The surface this nanobody covers on its target, a HAD family hydrolase from Synergistaceae, is a patchwork of helices, loops and strands toward the C-terminal end of the chain. Both side chains and backbone groups are exposed there.

Target sequence: MIKLFAMDVDGTLTDGGIYMDGSGNELKRFDVQDGQGIALLLRSGVKVVFISGRYSAPTQQRGDNLKISRCINGTDDKLRDLRSLTAEWGITAAETAYAGDDTPDIECIKWSGVGFAVANAHPSVIACADYVTDRCGGRGAVRECADRIIRLNSGEDR

Starting nanobody: QVQLVESGGGLVRTGGSLRLSCAASGSTSGIDAMKWYRQAPGLQREWIATIFVTGKVMYASSVEGRFTGSRENEETVYLYLNNLEPEDTAVYYCEVRFAGSTDDYWGQGTQVTVSS

In silico complex, binder last:
């Protein structure tokens, strides 16, 4: 039973694009289908967490808007923080799912009971995943992950 | 220390079937999943299926409906390859994983060749 779904933000929840104007402003684009997937997981009792190596105000805003369980916004060690959070909540590695797209995500993907790579992830991330999505980051990949977690938790084969 | 042996590869005609097996031995306590990948010459290794200790299976869309994964026990899984096509020609690899570990444990692979 998966009790926690943690995910990278840039390149996983987004397409990796960061819009900067040279004046300190930053914009990100999020997919509404991913938002619905997160809402379905939260409704089913699965905790949802963003883990980003880079502080970003849009990331915090998206997490607040979706009412996710925790936003770790600017970590220098994703696995350390993921393990600390799971210990805090009494959730095991086997009960954890993680989605990522780039090399800083590899250890979280390997450590977690279900590791997801998005379709456009770096080849080394794809090589270590338990499931590689058909959809790209920021384009429904997280929704695809959410649907698969719901299937796993419901006792369906798929 | 864990050891993996894939077997069951071979040469088959288009439309044929094969059964691949992967057996883990040694320090096998705590296996969480066994995964199948394939690699064709000049291409990246492609994830095919993950067979969890619970018996549940996830499939890549490229093989869903044609390939079936199953678990015989905690150390042995199968991958049934049906309706094989020339593009399924690849070395098929098994990987075992332990929940809460970041270590990789891979087999040597087994060759599948599909002729027209």
């Amino acid at each position: 039973m998966i009790k926690l779904f943690a995910m990278d933000v840039d390149g996983t929840l987004t397409d990796g694009g960061i819009y900067m104007d040279g004046s300190g402003n930053e914009l990100k684009r999020f997919d509404v289908q991913d938002g619905q997937g997160i809402a379905l997981l939260l409704r089913s009792g699965v905790k949802v967490v963003f883990i980003s190596g880079r502080y970003s105000a849009p990331t915090q805003q998206r997490g607040d808007n979706l009412k996710i369980s925790r936003c770790i916004n600017g970590t220098d060690d994703k696995l350390r923080d993921l393990r600390s959070l799971t210990a805090e909540w009494g959730i095991t590695a086997a009960e954890t799912a993680y989605a990522g797209d780039d090399t800083p995500d590899i250890e979280c993907i390997k450590w977690s009971g279900v590791g997801f790579a998005v379709a456009n992830a770096h080849p080394s991330v794809i090589a270590c995943a338990d499931y590689v999505t058909d959809r790209c980051g920021g384009r429904g990949a997280v929704r695809e992950c959410a649907d698969r977690i719901i299937r796993l938790n419901s006792g369906e084969d798929r | 220390q864990v050891q993996l042996v894939e077997s069951g590869g071979g040469l088959v005609r288009t439309g044929g079937s094969l059964r691949l097996s992967c057996a883990a031995s040694g320090s096998t306590s705590g296996i969480d999943a066994m995964k199948w990948y394939r690699q064709a010459p000049g291409l990246q290794r492609e994830w095919i299926a993950t067979i969890f200790v619970t018996g549940k299976v996830m499939y890549a869309s490229s093989v869903e409906g044609r390939f079936t994964g199953s678990r015989e026990n905690e150390e042995t899984v199968y991958l049934y390859l049906n309706n094989l096509e020339p593009e399924d020609t690849a070395v098929y690899y098994c990987e075992v994983r332990f929940a809460g570990s970041t270590d990789d444990y891979w087999g040597q692979g087994t060759q599948v060749t599909v002729s027209s």

All structures and binding outcomes here are computed predictions, with no affinity measurements behind them. Residues are numbered sequentially along each chain, not by an antibody scheme. Each variant is compared with the parent sequence, the best design so far.

## Variant 1: CDR1

What does K35G do to the starting nanobody?

Result: Predicted binding is much weaker. The binder's Lys35 forms a salt bridge with target Asp130 and hydrogen bonds to the backbone of Cys128 and Ala129. Glycine has no side chain to do either job, and the variant cannot be placed reliably on the target.

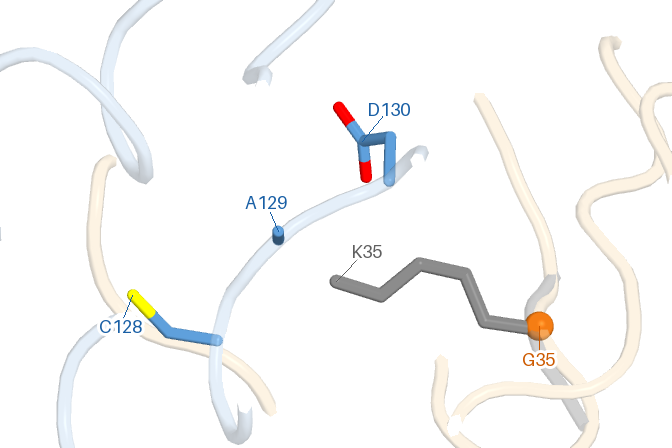
K35G overlaid on the parent's pose near target Cys128, Ala129 and Asp130, with the old side chain gray, the new one orange and target residues blue. Here and below, any dashes link polar atoms that lie close in one sampled model; the text follows the consensus of the predictions, so the two can differ.

## Variant 2: CDR3

How does G100T fare?

Result: The predicted effect is strongly negative. Binder Gly100 makes a backbone-to-backbone hydrogen bond with target Trp111, while the threonine variant has no dependable binding pose. A branched side chain may crowd this spot or disfavor a loop shape that glycine adopts easily.

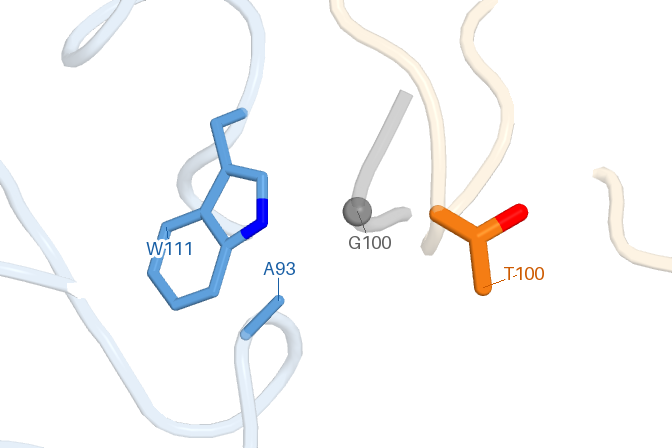
G100T overlaid on the parent's pose near target Ala93 and Trp111.

## Variant 3: CDR3

What follows from T102I, which trades a hydroxyl for more hydrocarbon?

Result: Predicted binding is stronger. Like threonine, isoleucine rests against Glu107, Lys110 and Trp111 on a target helix, and it probably suits the indole ring and the nonpolar stems of the charged residues better. Binder Arg97 also gains a hydrogen bond to the Lys110 backbone, and binder Ala99 meets target Ala93. T102I joins the parent sequence.

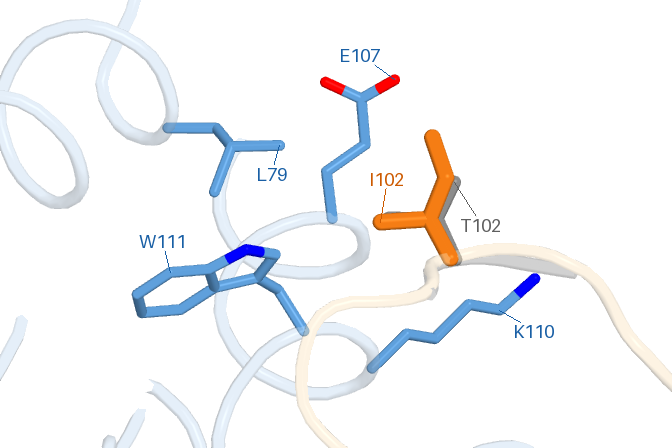
T102I beside target Leu79, Glu107, Lys110 and Trp111.

## Variant 4: CDR1

What happens when K35Y introduces an aromatic ring?

Result: The mutation is predicted to be highly deleterious. No reliable pose emerges to show what tyrosine touches. It is bulky and uncharged, so it cannot reproduce lysine's salt bridge with target Asp130.

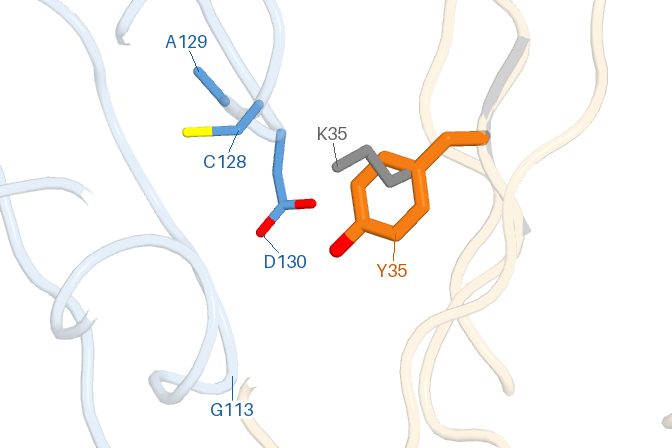
K35Y overlaid on the parent's pose near target Gly113, Cys128, Ala129 and Asp130.

## Variant 5: CDR3

How does G100T behave now that the parent carries Ile102?

Result: Predicted binding is again far weaker. This time there is a pose to inspect: Thr100 makes no consistent contact with the target, and the backbone bond to Trp111 is gone. Neighboring Ala99 also leaves target Ala93, suggesting a displaced loop. A new salt bridge between binder Glu64 and target Arg148 does not compensate.

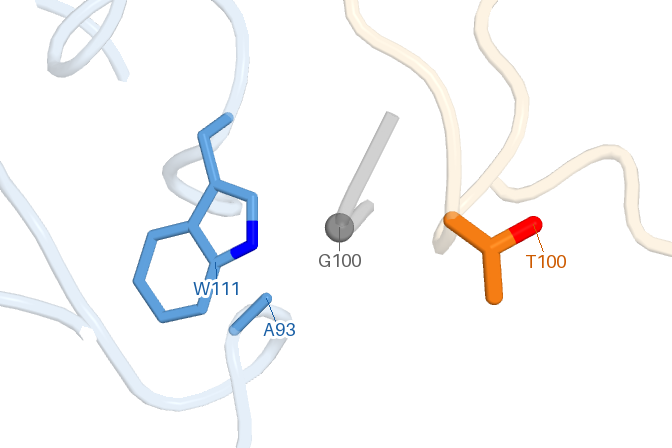
G100T beside target Ala93 and Trp111.

## Variant 6: CDR2

What is the combined effect of K56A+V57I?

Result: The predicted effect is positive. Binder Lys56 lay against target Leu152 and hydrogen bonded to the backbone of Arg151 and Leu152, whereas alanine only grazes Leu152, Asp157 and Arg158. Position 57, previously without a stable contact, now bonds backbone to backbone with target Asp157.

The shorter side chain may let the target's tail settle against CDR2, though this variant alone cannot separate the two mutations. Both are carried forward.

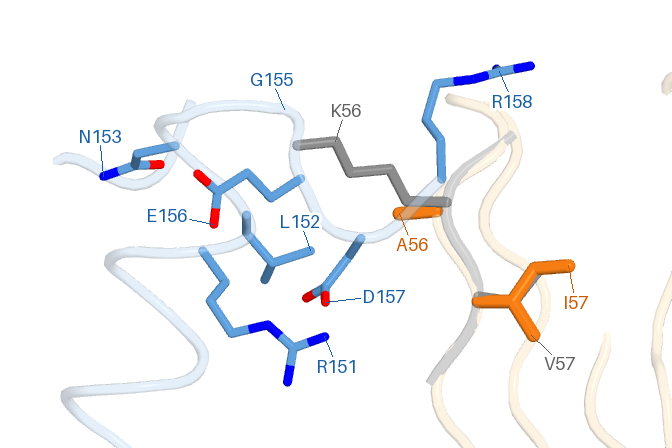
K56A+V57I beside the target stretch that includes Arg151, Leu152, Asp157 and Arg158.

## Variant 7: CDR2

What comes of adding a positive charge with Y59R?

Result: The change is predicted to be neutral. Tyrosine and arginine both just brush target Tyr131, so there seems little to gain or lose. Binder Arg97 shifts from target Gly113 toward Ile109 and Lys110 without evident benefit. The parent keeps Tyr59.

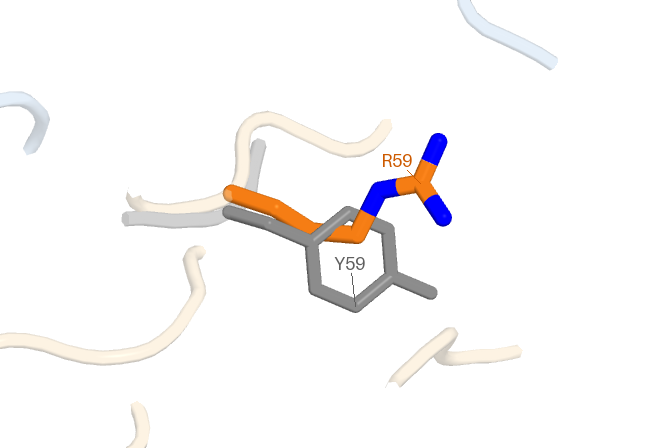
Y59R, with no target residue close enough to be drawn.

## Variant 8: CDR1 and CDR2

How do the two charge changes in K35E+Y59R play out?

Result: Predicted binding is much weaker. Binder Glu35 puts a negative charge next to target Asp130, replacing attraction with likely repulsion, and the bonds to the Cys128 and Ala129 backbone disappear. Arg59 still only skims target Tyr131. Since Y59R alone was neutral on this parent, the loss points to K35E.

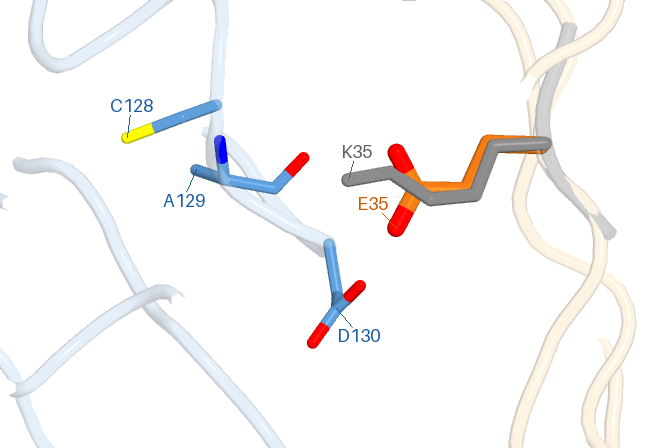
K35E beside target Cys128, Ala129 and Asp130.

## Variant 9: CDR1

What does the long, flexible, uncharged side chain of K35M do?

Result: The predicted effect is strongly negative. Methionine makes only glancing contact with target Asp130, with neither the salt bridge nor the backbone hydrogen bonds. Because it roughly matches lysine in shape, the charged amino group appears to be what this site needs. That reading also fits glycine, tyrosine and glutamate.

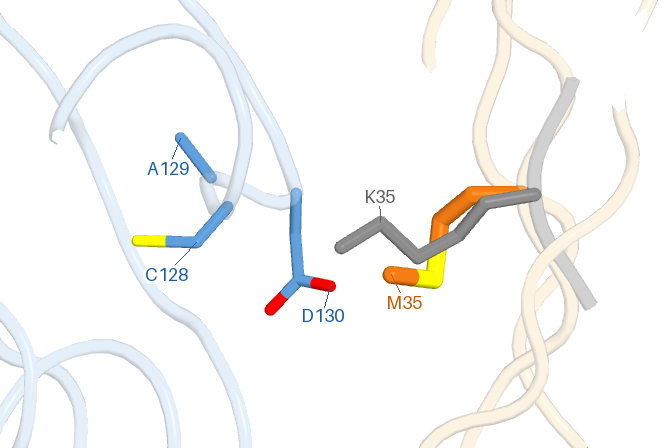
K35M beside target Cys128, Ala129 and Asp130.

## Variant 10: CDR2

What happens when I57V restores the original valine?

Result: Predicted binding is about the same. Valine keeps the bond with target Asp157, which uses only backbone atoms. This leaves K56A as the likely source of the gain in variant 6. The parent retains Ile57.

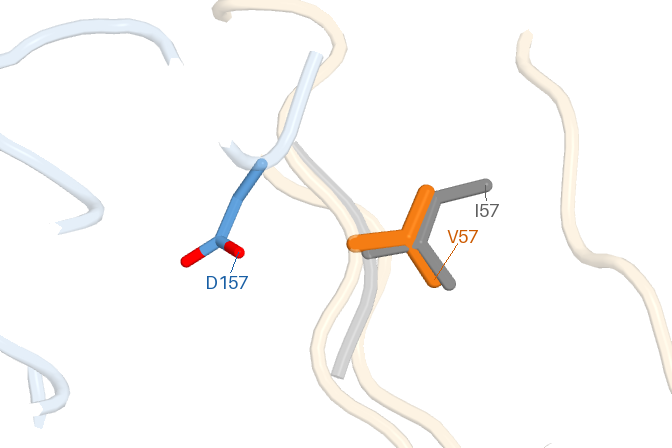
I57V beside target Asp157.

## Variant 11: CDR1

How does D32N, an acid-to-amide swap, turn out?

Result: It is predicted to be beneficial. Binder Asp32 hardly reached target Gly113, but asparagine hydrogen bonds to its backbone. An amide can donate a hydrogen bond to a carbonyl and a carboxylate cannot, which plausibly explains the gain. Binder Phe52 also comes into contact with target Asp130, and Arg97 bonds to the Lys110 backbone. D32N enters the parent sequence.

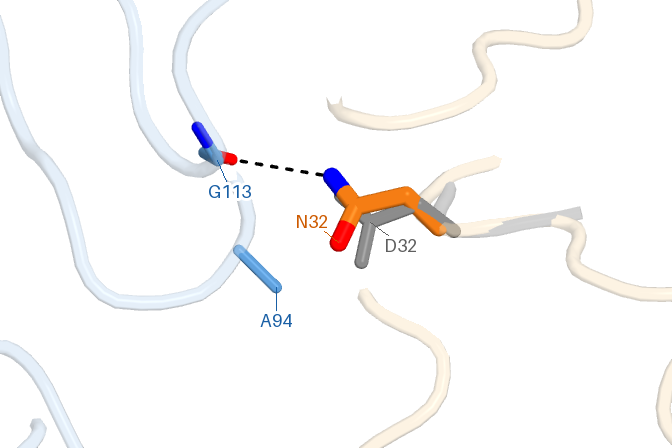
D32N beside target Ala94 and Gly113.

## Variant 12: CDR2 and CDR3

What does T54V+S101E change?

Result: The predicted effect is neutral. Binder position 54 loses its backbone hydrogen bond to target Arg158, while Glu101, like serine, stays on the fringe of target Lys110 and Trp111. Both positions look tolerant, although opposing effects could cancel. Neither mutation is kept.

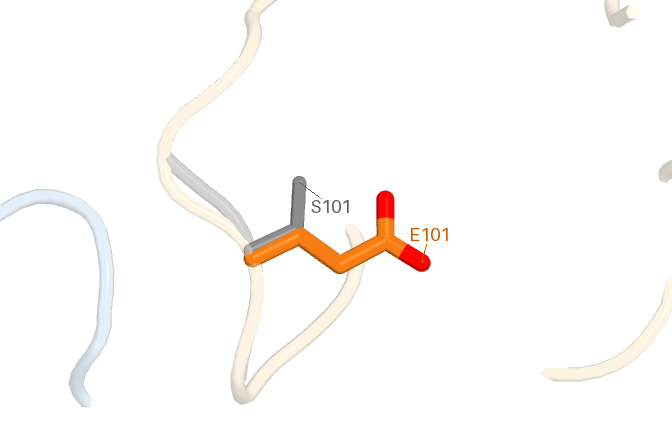
S101E, with no target residue close enough to be drawn.

## Variant 13: CDR2 and CDR3

How does the binder respond to Y59M+R97W?

Result: Predicted binding is far weaker. Binder Arg97 formed a salt bridge with target Asp130 and hydrogen bonds to the backbone of Lys110, Ser112 and Gly113. Tryptophan merely leans on Lys110. Met59 stays at the edge of target Tyr131, as tyrosine did, so R97W is the likelier cause, though it was not tested alone.

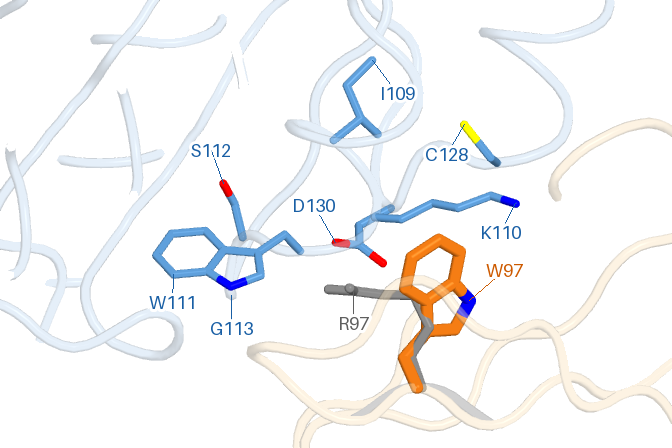
R97W beside target residues including Lys110, Ser112, Gly113 and Asp130.

## Variant 14: CDR2

What does the larger side chain of T54Y bring?

Result: Predicted binding is essentially unchanged. Tyrosine preserves the hydrogen bond from the binder's backbone to target Arg158, and its ring adds no steady contact. Thr54 stays in the parent.

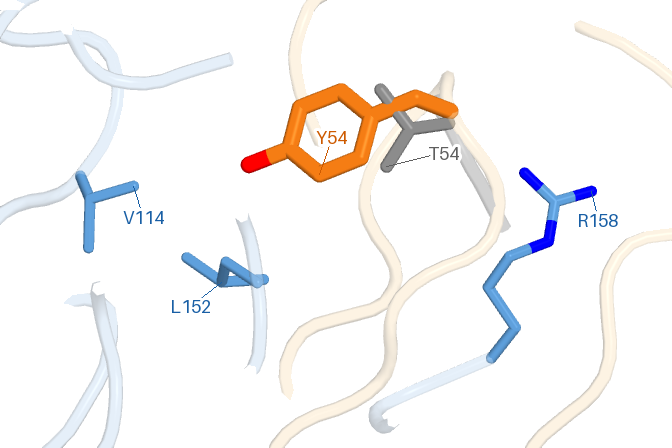
T54Y beside target Val114, Leu152 and Arg158.

## Variant 15: CDR3

What happens when G100F places a ring in the loop?

Result: The mutation is predicted to be strongly deleterious. Phenylalanine lies against target Ala93 and Trp111, but the backbone bond to Trp111 is lost. Binder Ala99 also parts from target Ala93 and Ala94, and Ile102 from Glu107. As with threonine, adding a side chain seems to unseat the loop.

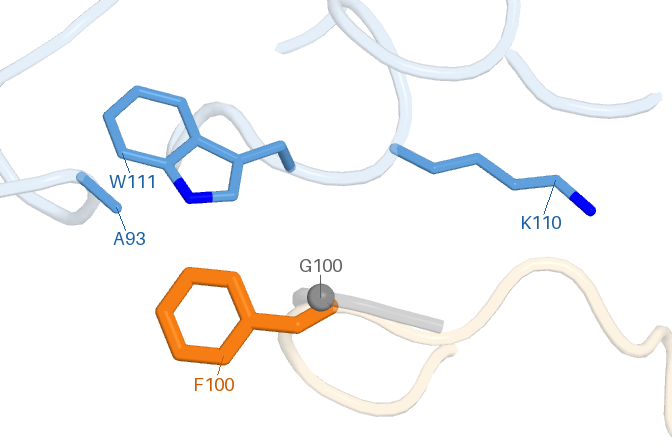
G100F beside target Ala93, Lys110 and Trp111, with the parent overlaid on the variant's pose.

## Variant 16: CDR2

How does G55K fare?

Result: The predicted effect is neutral. Binder Gly55 only skirts target Asp157 and Arg158, and lysine finds no lasting partner, perhaps because it faces solvent. Unlike Gly100, this glycine appears replaceable. The parent is unchanged.

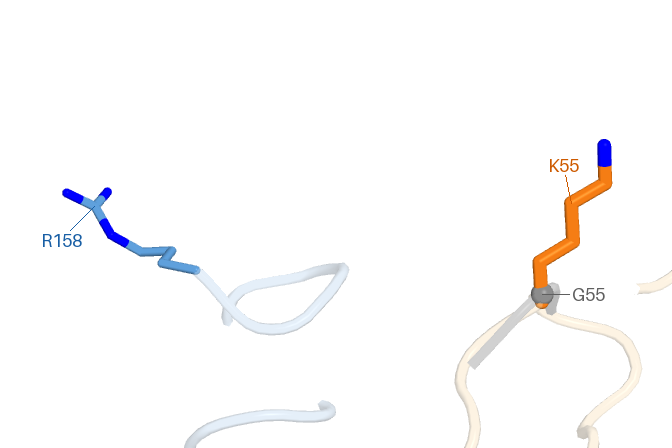
G55K beside target Arg158.

## What this target wants

The best design is variant 11, carrying D32N+K56A+V57I+T102I. Its predicted binding is much stronger than that of the starting nanobody, and its interface is modelled with confidence.

Final sequence: QVQLVESGGGLVRTGGSLRLSCAASGSTSGINAMKWYRQAPGLQREWIATIFVTGAIMYASSVEGRFTGSRENEETVYLYLNNLEPEDTAVYYCEVRFAGSIDDYWGQGTQVTVSS

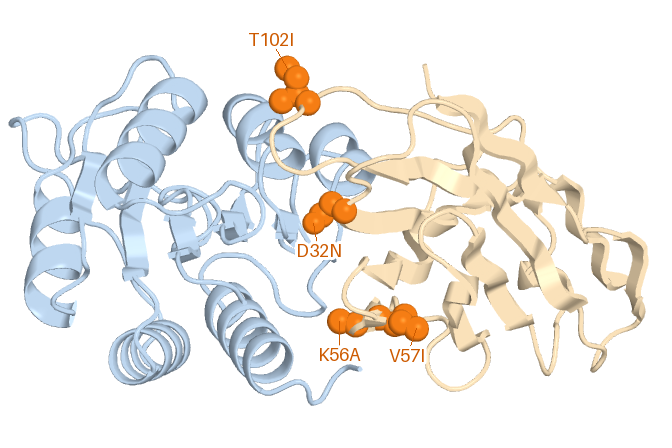
The final complex, with the target pale blue, the binder pale orange and side chains that differ from the start shown as orange spheres.

The predictions favor positive side chains that pair with target Asp130 and also donate hydrogen bonds to the nearby backbone. Binder Lys35 is the clearest case, and Arg97 probably plays a similar part. Binder Tyr37, Trp47, Thr50, Phe52 and Met58 cover target Ala127 through Val132, and Asp104 pairs with target Lys110, but none of these was varied.

Around that core, the predictions favor glycine at binder position 100 for the backbone bond to Trp111, hydrophobic isoleucine at 102 against the helix, an amide at 32 for Gly113, and a small residue at 56 beside the target's tail. Positions 54, 55, 57, 59 and 101 look more permissive for the substitutions tried.

They argue against removing or reversing the charge at 35, adding a side chain at 100 and, less certainly, replacing Arg97 with a bulky aromatic residue.